The chemical problem at this site was how to cover a surface that mixes charged side chains with nonpolar patches, spread over helices, loops and a short stretch of strand. Covering a charge costs it some of its water, while covering a nonpolar patch pays only if the shapes match. The target was a flavin reductase family protein from Clostridia, possibly just one domain of it, and the binder was a nanobody.

Target sequence: MSFKEIPTKSLMFNPFSMIEDDWFLITAEYDGKTSTMTAASGALGHMFRKNVAYINIRPTRYTKSFVDQAGEFSLSFFKNTPENKKILGYLGNTSGRDENKIERCGLTLNKHDGIPYFEEAHTVFLCRNLYCSPYKETDFVNKQTESDYYPLKDYHDMYIADIFRTLVPA

Starting nanobody: QVQLQESGGGLVQPGGSLRLSCAASGTIYGLFDMGWYRQAPGKERELVASIEMENIIAYAESVEGRFTISRDNVKNTLYLQMNSLKPEDTAMYYCRDEWRGSWGQGTQVTVSS

The predicted pose of the binder on its target:
């Protein structure tokens, strides 16, 4: 459980491999309950004079209501190993309301600034919601992208969030 | 890279059943967003059924109540149980890993009266 805060801009990483290959857990707590979901889509950048994360959450995901109601969440990134991928695969495929799945997966919950995160992560971002909007059919300039990703028109909500703390193992 | 291989197609009489399988291999540790598509001769490929993270499932209206999508996380295999088959279900069926954009090679289903 030895994590330290670092300046976000001091990170030395490749965001493409960190997102696509390492994957991450979006984790939020509301009303005494914790929810998490596996993700490998998003972006990291600078916008609104802040270090920001972009994440995508479908309205049907259990974790979405926690992110919306708490207004805060963590992103926990895991080294790309077979063991970590099996855990993230389990968490992604299992219904996200069962606190037993978090205990059963073998990961350890901790909190920082009232936000839950996982101790086994190599990098943790603590985030506050700034902007949320559904992707809209009419806003896809490339129609092939829309037809490839949303054949059922089940668009994600896109979030832009302030990364106000960056935590790494001590 | 993920490799997808469908199986279980064949010739069946109307009202019959088939179970399609899609085995995923390679560096794969979860079948997240997956779909079954079909393409009949002279028609565009269409989504038949999808299963997403947290087991969120959707069906095309034409197959709802007759087809069931599922997956086995241990075997990394996607399934489509097809009941009450009709001649209009005749098509090449493809599985797709929506997370990675990968397609299988397809398996033919023929419903002949």
């Amino acid at each position: 459980m030895s994590f330290k805060e670092i300046p976000t801009k001091s990170l030395m990483f490749n965001p493409f491999s960190m997102i696509e290959d390492d994957w991450f857990l979006i984790t939020a707590e509301y009303d005494g309950k914790t929810s998490t979901m596996t993700a490998a889509s998003g972006a990291l950048g600078h916008m609104f004079r802040k270090n920001v994360a972009y994440i995508n959450i479908r309205p049907t995901r259990y974790t979405k209501s926690f992110v919306d109601q708490a207004g805060e969440f963590s992103l926990s990134f895991f080294k790309n190993t077979p063991e970590n991928k099996k855990i993230l695969g389990y968490l992604g495929n299992t219904s996200g309301r069962d606190e037993n799945k978090i205990e059963r997966c073998g990961l350890t919950l901790n909190k920082h600034d009232g936000i839950p995160y996982f101790e086994e992560a190599h990098t943790v971002f603590l985030c506050r919601n700034l902007y949320c909007s559904p992707y809209k059919e009419t806003d896809f300039v490339n129609k092939q992208t829309e037809s490839d990703y949303y054949p059922l028109k089940d668009y994600h909500d896109m979030y832009i969030a302030d990364i106000f703390r960056t935590l790494v193992p001590a | 890279q993920v490799q997808l291989q469908e199986s279980g197609g064949g010739l069946v009489q109307p009202g019959g059943s088939l179970r399609l399988s899609c085995a995923a291999s390679g560096t794969i540790y979860g079948l997240f967003d997956m779909g079954w598509y079909r393409q009949a001769p002279g028609k565009e490929r269409e989504l038949v059924a999808s299963i997403e993270m947290e087991n969120i499932i959707a069906y095309a209206e034409s197959v709802e109540g007759r087809f069931t999508i599922s997956r086995d996380n241990v075997k990394n295999t996607l399934y489509l149980q097809m009941n009450s088959l009709k001649p209009e279900d005749t098509a090449m069926y493809y599985c797709r890993d929506e997370w990675r954009g990968s397609w299988g090679q397809g398996t033919q289903v023929t419903v002949s009266s």

Residues are numbered sequentially along each chain, with no antibody scheme. All structures and binding effects here were computed, and none was checked by experiment.

At the start, the binder's CDR1 laid Tyr29 and Phe32 against the target's Trp23 and the helical stretch from Pro82 to Asn93. Binder Asp33 and Glu52 paired with target Arg58 and Arg61, while binder Glu54 lay against target Arg61 and Ser95. From CDR3, Trp99 covered target Ala39 and Ala40. Each candidate was built on the best design so far, the baseline, and judged against it. Mutations always refer to the binder.

Consider first p.Tyr29Lys in CDR1, which was predicted to worsen binding. The tyrosine had rested on target Pro82 and Lys85, and the lysine kept only Lys85. Trading a broad ring for a flexible positive chain beside another lysine was plausibly a poor exchange, despite new contacts from binder Phe32 and Arg100. The baseline stayed.

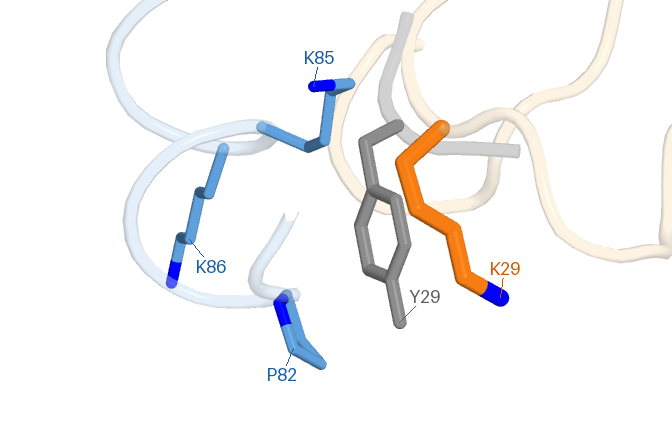
Close-up of p.Tyr29Lys near target Pro82, Lys85 and Lys86, with the old side chain gray, the new one orange and target residues blue. Throughout, dashed lines are the polar contacts of just the one model drawn; the discussion ignores those that don't recur across predictions.

Once p.Tyr29Ile, p.Leu31Met, p.Ser50Gln and p.Ile56Leu were in the sequence together, predicted affinity was far lower. Binder Tyr29 and Ile56 had been supported by target Pro82, Lys85 and Thr60, whereas binder Leu31 and Ser50 only grazed target Asn93 and Leu152. The candidate could not be placed reliably on the target, so no single mutation could be blamed, and the set was dropped.

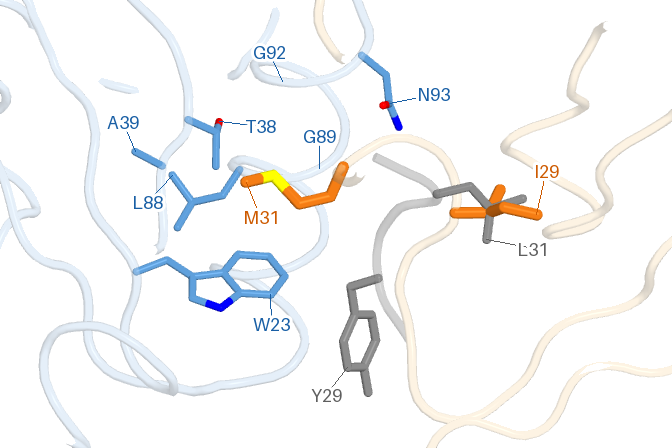
The p.Tyr29Ile and p.Leu31Met mutations, overlaid on the earlier pose near target Trp23, Gly89 and Asn93.

With p.Leu31Ile alone in CDR1, the binder was expected to bind more readily. The leucine had hardly reached target Asn93, but the isoleucine hydrogen-bonded to it through the backbone. Branching close to the main chain restricts its conformation, which may have set up that bond. Binder Ala58 also met target Leu152, although the salt bridge from binder Asp33 to target Arg58 was lost. This became the baseline.

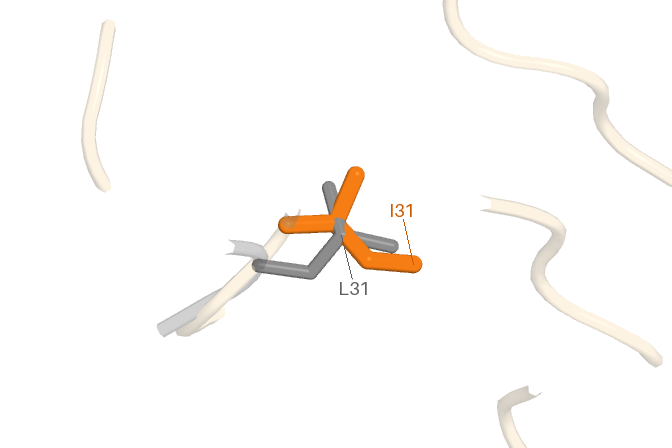
Close-up of p.Leu31Ile, with no target residue near enough to be drawn.

The computed effect of p.Phe32Ile, next along CDR1, was a large reduction in binding. The ring had spanned target Trp23, Gly89 and Asn93, and isoleucine no longer reached Asn93. A glycine in a helix leaves a shallow surface for a partner to fill, and a short, branched side chain may have fitted it badly. Contacts gained elsewhere did not compensate, so Phe32 stayed.

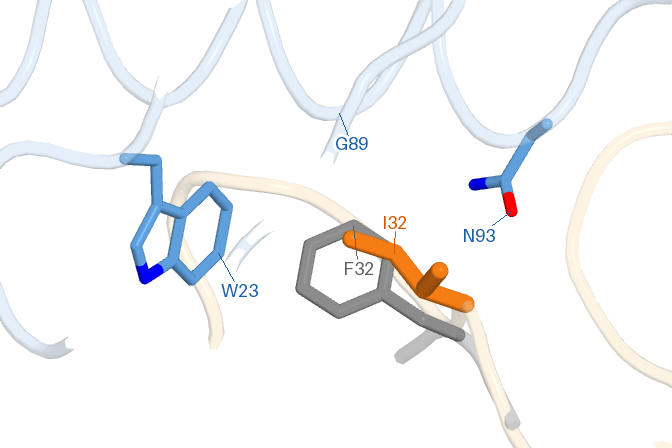
Close-up of p.Phe32Ile with target Trp23, Gly89 and Asn93.

Next came p.Phe32Met, p.Glu52Gln, p.Met53Leu and p.Ala58Ser, which together improved predicted binding. Binder Met32 kept only target Gly89, Leu53 added target Asn93 to its contact with Gly92, and Ser58 stayed on target Leu152. Binder Glu52 had paired with target Arg58 and Arg61 but sat close to the negative Asp154. Glutamine gave up those salt bridges and hydrogen-bonded to Asp154 instead.

Relief of that repulsion was a reasonable explanation, though no mutation was tested alone here. Salt bridges also formed from binder Asp33, Arg96 and Arg100 to target Arg58, Asp148 and Glu20, respectively. The whole set entered the baseline.

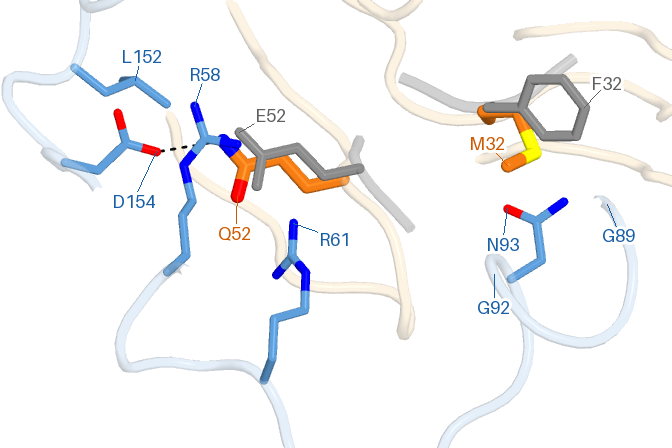
Close-up of p.Glu52Gln and p.Phe32Met with target Arg58, Arg61, Gly89 and Asp154.

Combining p.Ile28Phe, p.Gln52Asn, p.Leu53Ser and p.Arg96Lys left predicted affinity far lower. These positions had held the target across all three CDRs: Ile28 at target Pro82 and Lys85, Gln52 at Arg58 and Asp154, Leu53 at Gly92 and Asn93, and Arg96 at Asp148. No dependable bound arrangement emerged, so the individual costs remained unknown and none was kept.

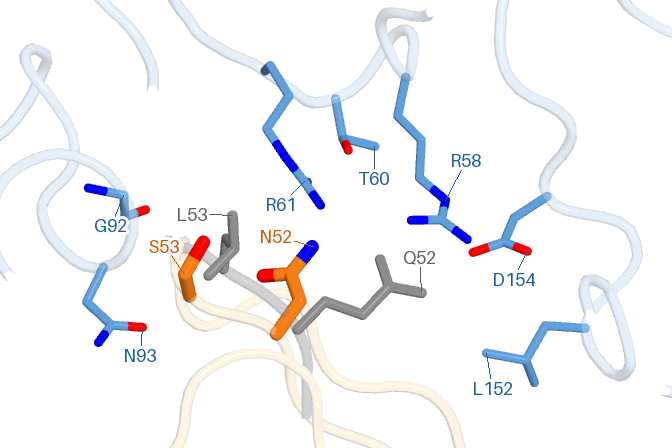
The p.Leu53Ser and p.Gln52Asn mutations, overlaid on the earlier pose near target Arg58, Arg61, Gly92 and Asp154.

Carrying p.Trp99Phe in CDR3, the binder was modelled as binding less readily. Tryptophan had covered target Trp23, Thr38, Ala39 and Ala40, while phenylalanine reached only Trp23 and Ala40. The smaller ring apparently left part of this patch uncovered, and Trp99 was retained.

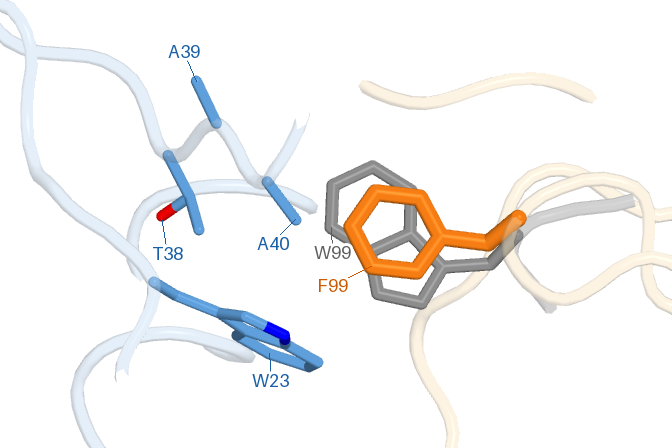
Close-up of p.Trp99Phe with target Trp23, Thr38, Ala39 and Ala40.

For p.Ile28Thr in CDR1, the predicted effect was an improvement. Isoleucine had leaned on target Pro82 and Lys85. Threonine kept Pro82 and gained a main-chain hydrogen bond with the backbone of target Lys86. The smaller, more polar residue may have let the loop settle against the helix. Binder Leu53 also gained a backbone hydrogen bond to target Arg61, while Arg100 lost its salt bridge to target Glu20. This candidate became the baseline.

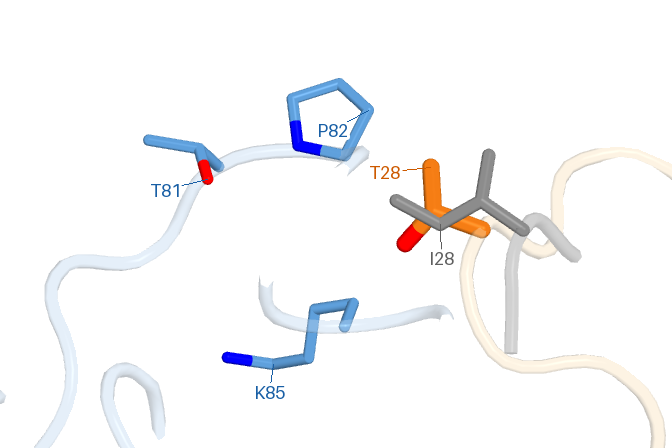
Close-up of p.Ile28Thr with target Thr81, Pro82 and Lys85.

Then consider p.Glu54Tyr in CDR2, which greatly worsened predicted binding. The glutamate had nestled against target Arg61 and Ser95, hydrogen-bonded to the backbones of Tyr62 and Asn93, and formed a salt bridge with Arg97. With tyrosine, the binder had no trustworthy placement. A bulky neutral ring presumably could not stand in for a carboxylate among those polar partners, so Glu54 stayed.

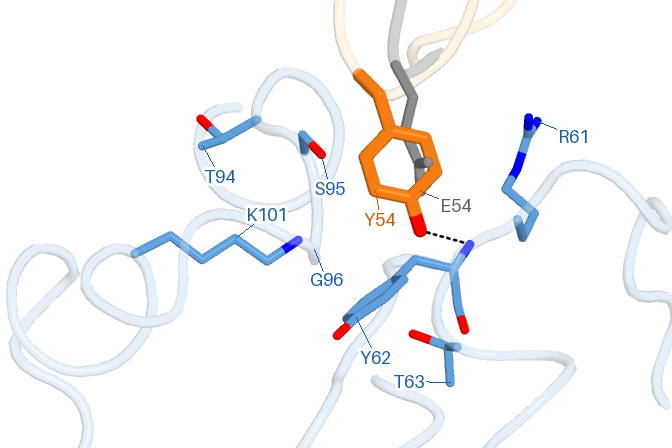
Close-up of p.Glu54Tyr with target Arg61, Tyr62, Thr94 and Ser95.

Once p.Leu53Lys was in CDR2, affinity was expected to be lower. Leucine had contacted target Arg61, Gly92 and Asn93. Lysine kept Gly92 but lost the backbone hydrogen bond to Arg61 and put a positive charge beside it. Repulsion was a likely contributor, and binder Asp33 and Ile56 also lost their contacts with target Arg58 and Thr60. The baseline was unchanged.

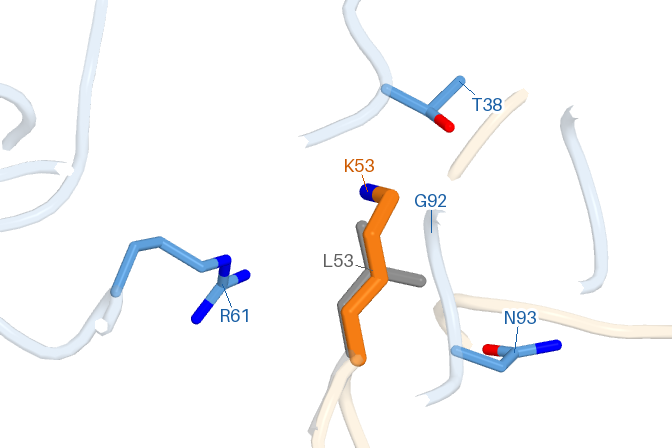
Close-up of p.Leu53Lys with target Arg61, Gly92 and Asn93.

Given p.Ser50Asn in CDR2, the binder was predicted to bind about as before. Serine had only brushed target Leu152, and asparagine sat properly against it, but binder Leu53 lost its backbone hydrogen bond to target Arg61. The changes may have offset each other, and the mutation was not carried forward.

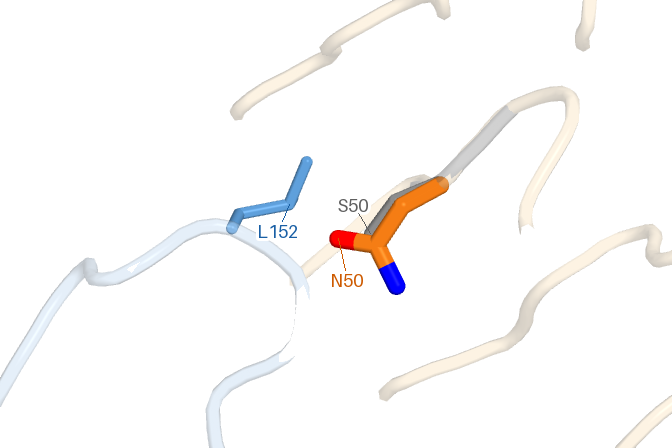
Close-up of p.Ser50Asn with target Leu152.

The modelled effect of p.Met32Gly was a large reduction in binding. Methionine had rested on target Gly89, and glycine made no lasting contact. Binder Thr28, Tyr29 and Ile31 also lost their respective holds on target Pro82, Trp23 and Asn93, although Ile31 picked up Trp23. This suggested that the side chain at 32 helped seat much of CDR1, and Met32 was kept.

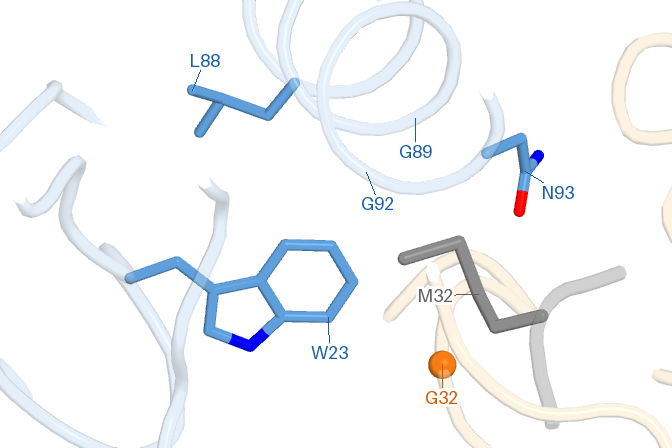
Close-up of p.Met32Gly with target Trp23, Leu88, Gly89, Gly92 and Asn93.

The next candidate combined p.Met32Phe, p.Gln52Glu, p.Leu53Gln and p.Glu98Met, and predicted binding worsened. Binder Phe32 covered more than methionine had, adding target Thr38, Gly92 and Asn93. Binder Glu52 regained its salt bridges to target Arg58 and Arg61, but exchanged the hydrogen bond with Asp154 for a close like charge. Binder Gln53 kept only target Gly92, and position 98 in CDR3 had no stable contact either way.

Binder Asp33 also lost its bridge to target Arg58, and Glu54 its backbone bond with target Asn93. The result fitted a preference for neutral Gln52 without isolating it, and the set was discarded.

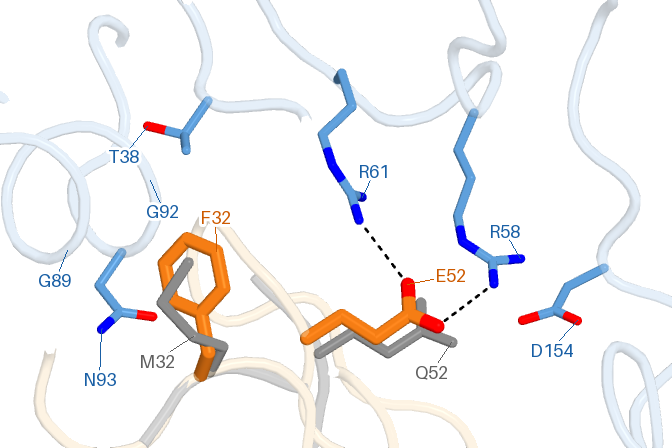
Close-up of p.Met32Phe and p.Gln52Glu with target Arg58, Arg61, Gly89 and Asp154.

With p.Glu54Leu in the sequence, computed affinity was far lower, and no reliable complex was obtained. Leucine is close to glutamate in size, but its side chain can neither hydrogen-bond to the backbone of target Tyr62 nor pair with Arg97. Bulk alone therefore seemed unlikely to explain the tyrosine result. The baseline kept Glu54.

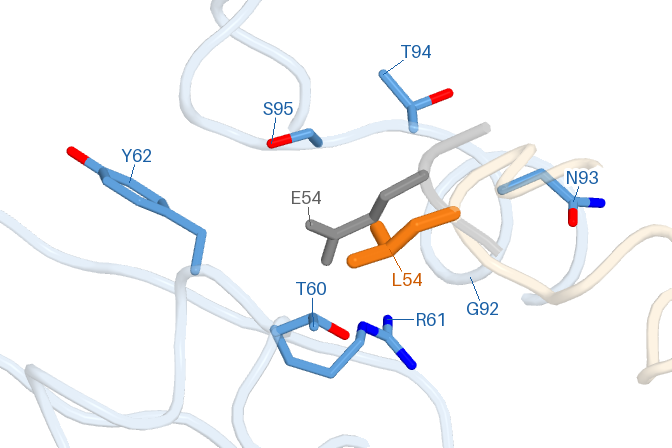
Close-up of p.Glu54Leu with target Arg61, Tyr62, Asn93 and Ser95.

Bearing p.Tyr29Asn, the binder was expected to bind less readily. In this baseline the tyrosine lay on target Trp23 and Lys85, and asparagine kept only Lys85. Binder Leu53 and Arg100 also lost hydrogen bonds to target Arg61 and Glu20. Since both neutral asparagine and positive lysine fell short, loss of the ring's broad surface was the simplest shared explanation. Tyr29 stayed.

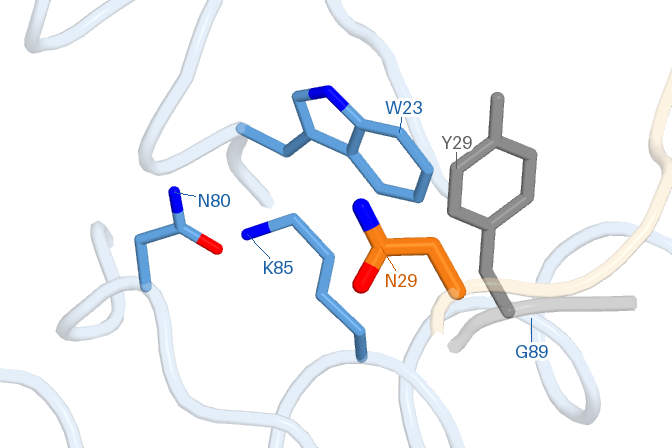
Close-up of p.Tyr29Asn with target Trp23, Asn80, Lys85 and Gly89.

The predicted effect of p.Glu54Arg was a large reduction in binding, again without a credible bound position. It put a positive charge where glutamate had sat against target Arg61 and paired with Arg97. Repulsion may have added to the cost, but what the tyrosine, leucine and arginine substitutions shared was loss of the carboxylate. It was not adopted.

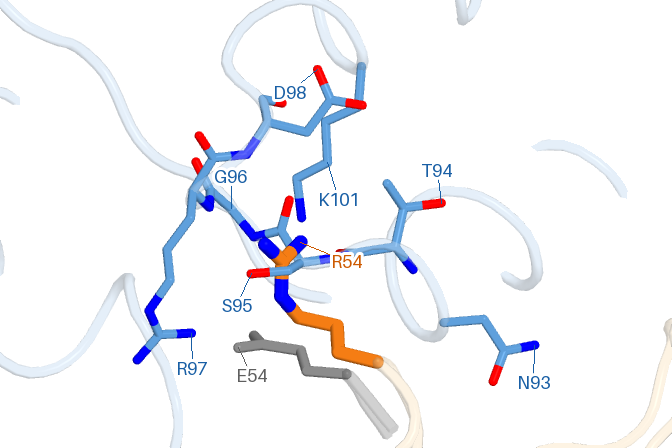
The p.Glu54Arg mutation, overlaid on the earlier pose near target Asn93, Ser95, Arg97 and Lys101.

Consider p.Asp33Glu in CDR1, which left predicted binding about the same. Aspartate had bridged to target Arg58 and Arg61. The longer glutamate kept only Arg58, while binder Glu54 took up a salt bridge with Arg61. The acidic groups seemed able to redistribute their partners at little net cost. Asp33 remained in the baseline.

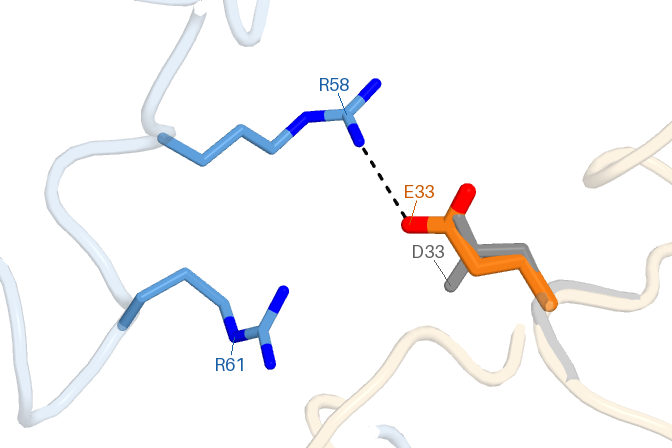
Close-up of p.Asp33Glu with target Arg58 and Arg61.

Once p.Leu53Met restored the starting residue, predicted affinity was essentially unchanged. Methionine kept target Arg61 and Gly92, but lost the contact with Asn93 and the backbone bond to Arg61. Either nonpolar side chain appeared adequate, which suggested that p.Met53Leu had not been the main source of the earlier combined gain. Leu53 was retained.

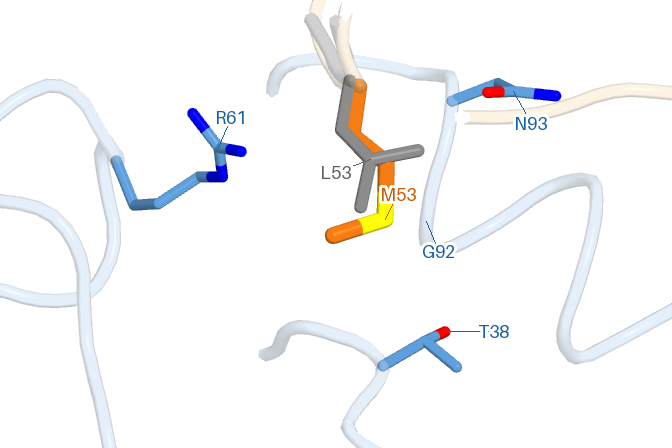
Close-up of p.Leu53Met with target Thr38, Arg61, Gly92 and Asn93.

The best design overall carried p.Ile28Thr, p.Leu31Ile, p.Phe32Met, p.Glu52Gln, p.Met53Leu and p.Ala58Ser. It was predicted to bind far better than the starting nanobody, with a confidently modelled interface.

Final nanobody: QVQLQESGGGLVQPGGSLRLSCAASGTTYGIMDMGWYRQAPGKERELVASIQLENIISYAESVEGRFTISRDNVKNTLYLQMNSLKPEDTAMYYCRDEWRGSWGQGTQVTVSS

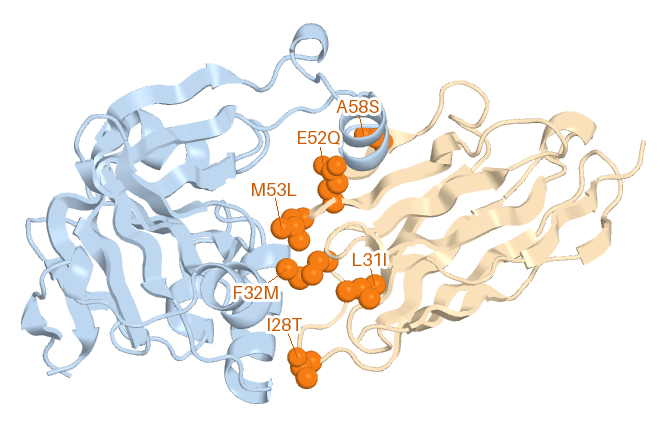
The whole final complex, with the target pale blue, the binder pale orange and side chains that differ from the start shown as orange spheres.

For this target, the predictions favored acidic side chains facing its arginines: glutamate at binder position 54, by target Arg61, Tyr62 and Arg97, and either aspartate or glutamate at 33, by target Arg58. At binder position 52, close to target Asp154, they leaned toward neutral glutamine, though only within combined mutations. Position 53 suited leucine or methionine.

They also favored large aromatic rings, with binder Tyr29 on target Trp23 and Lys85 and binder Trp99 on target Trp23, Ala39 and Ala40. Position 32 needed a substantial nonpolar side chain, methionine or phenylalanine, over target Gly89. Threonine at 28 and isoleucine at 31 each helped, apparently through backbone hydrogen bonds. Binder Leu47, Arg71 and Arg96 held target Leu152, Asn93 and Asp148, respectively, but were never varied alone.

The changes to avoid, according to the predictions, were removing the carboxylate at binder position 54, placing a positive charge at 53 beside target Arg61, giving up the large rings at 29 and 99, and putting isoleucine or glycine at 32.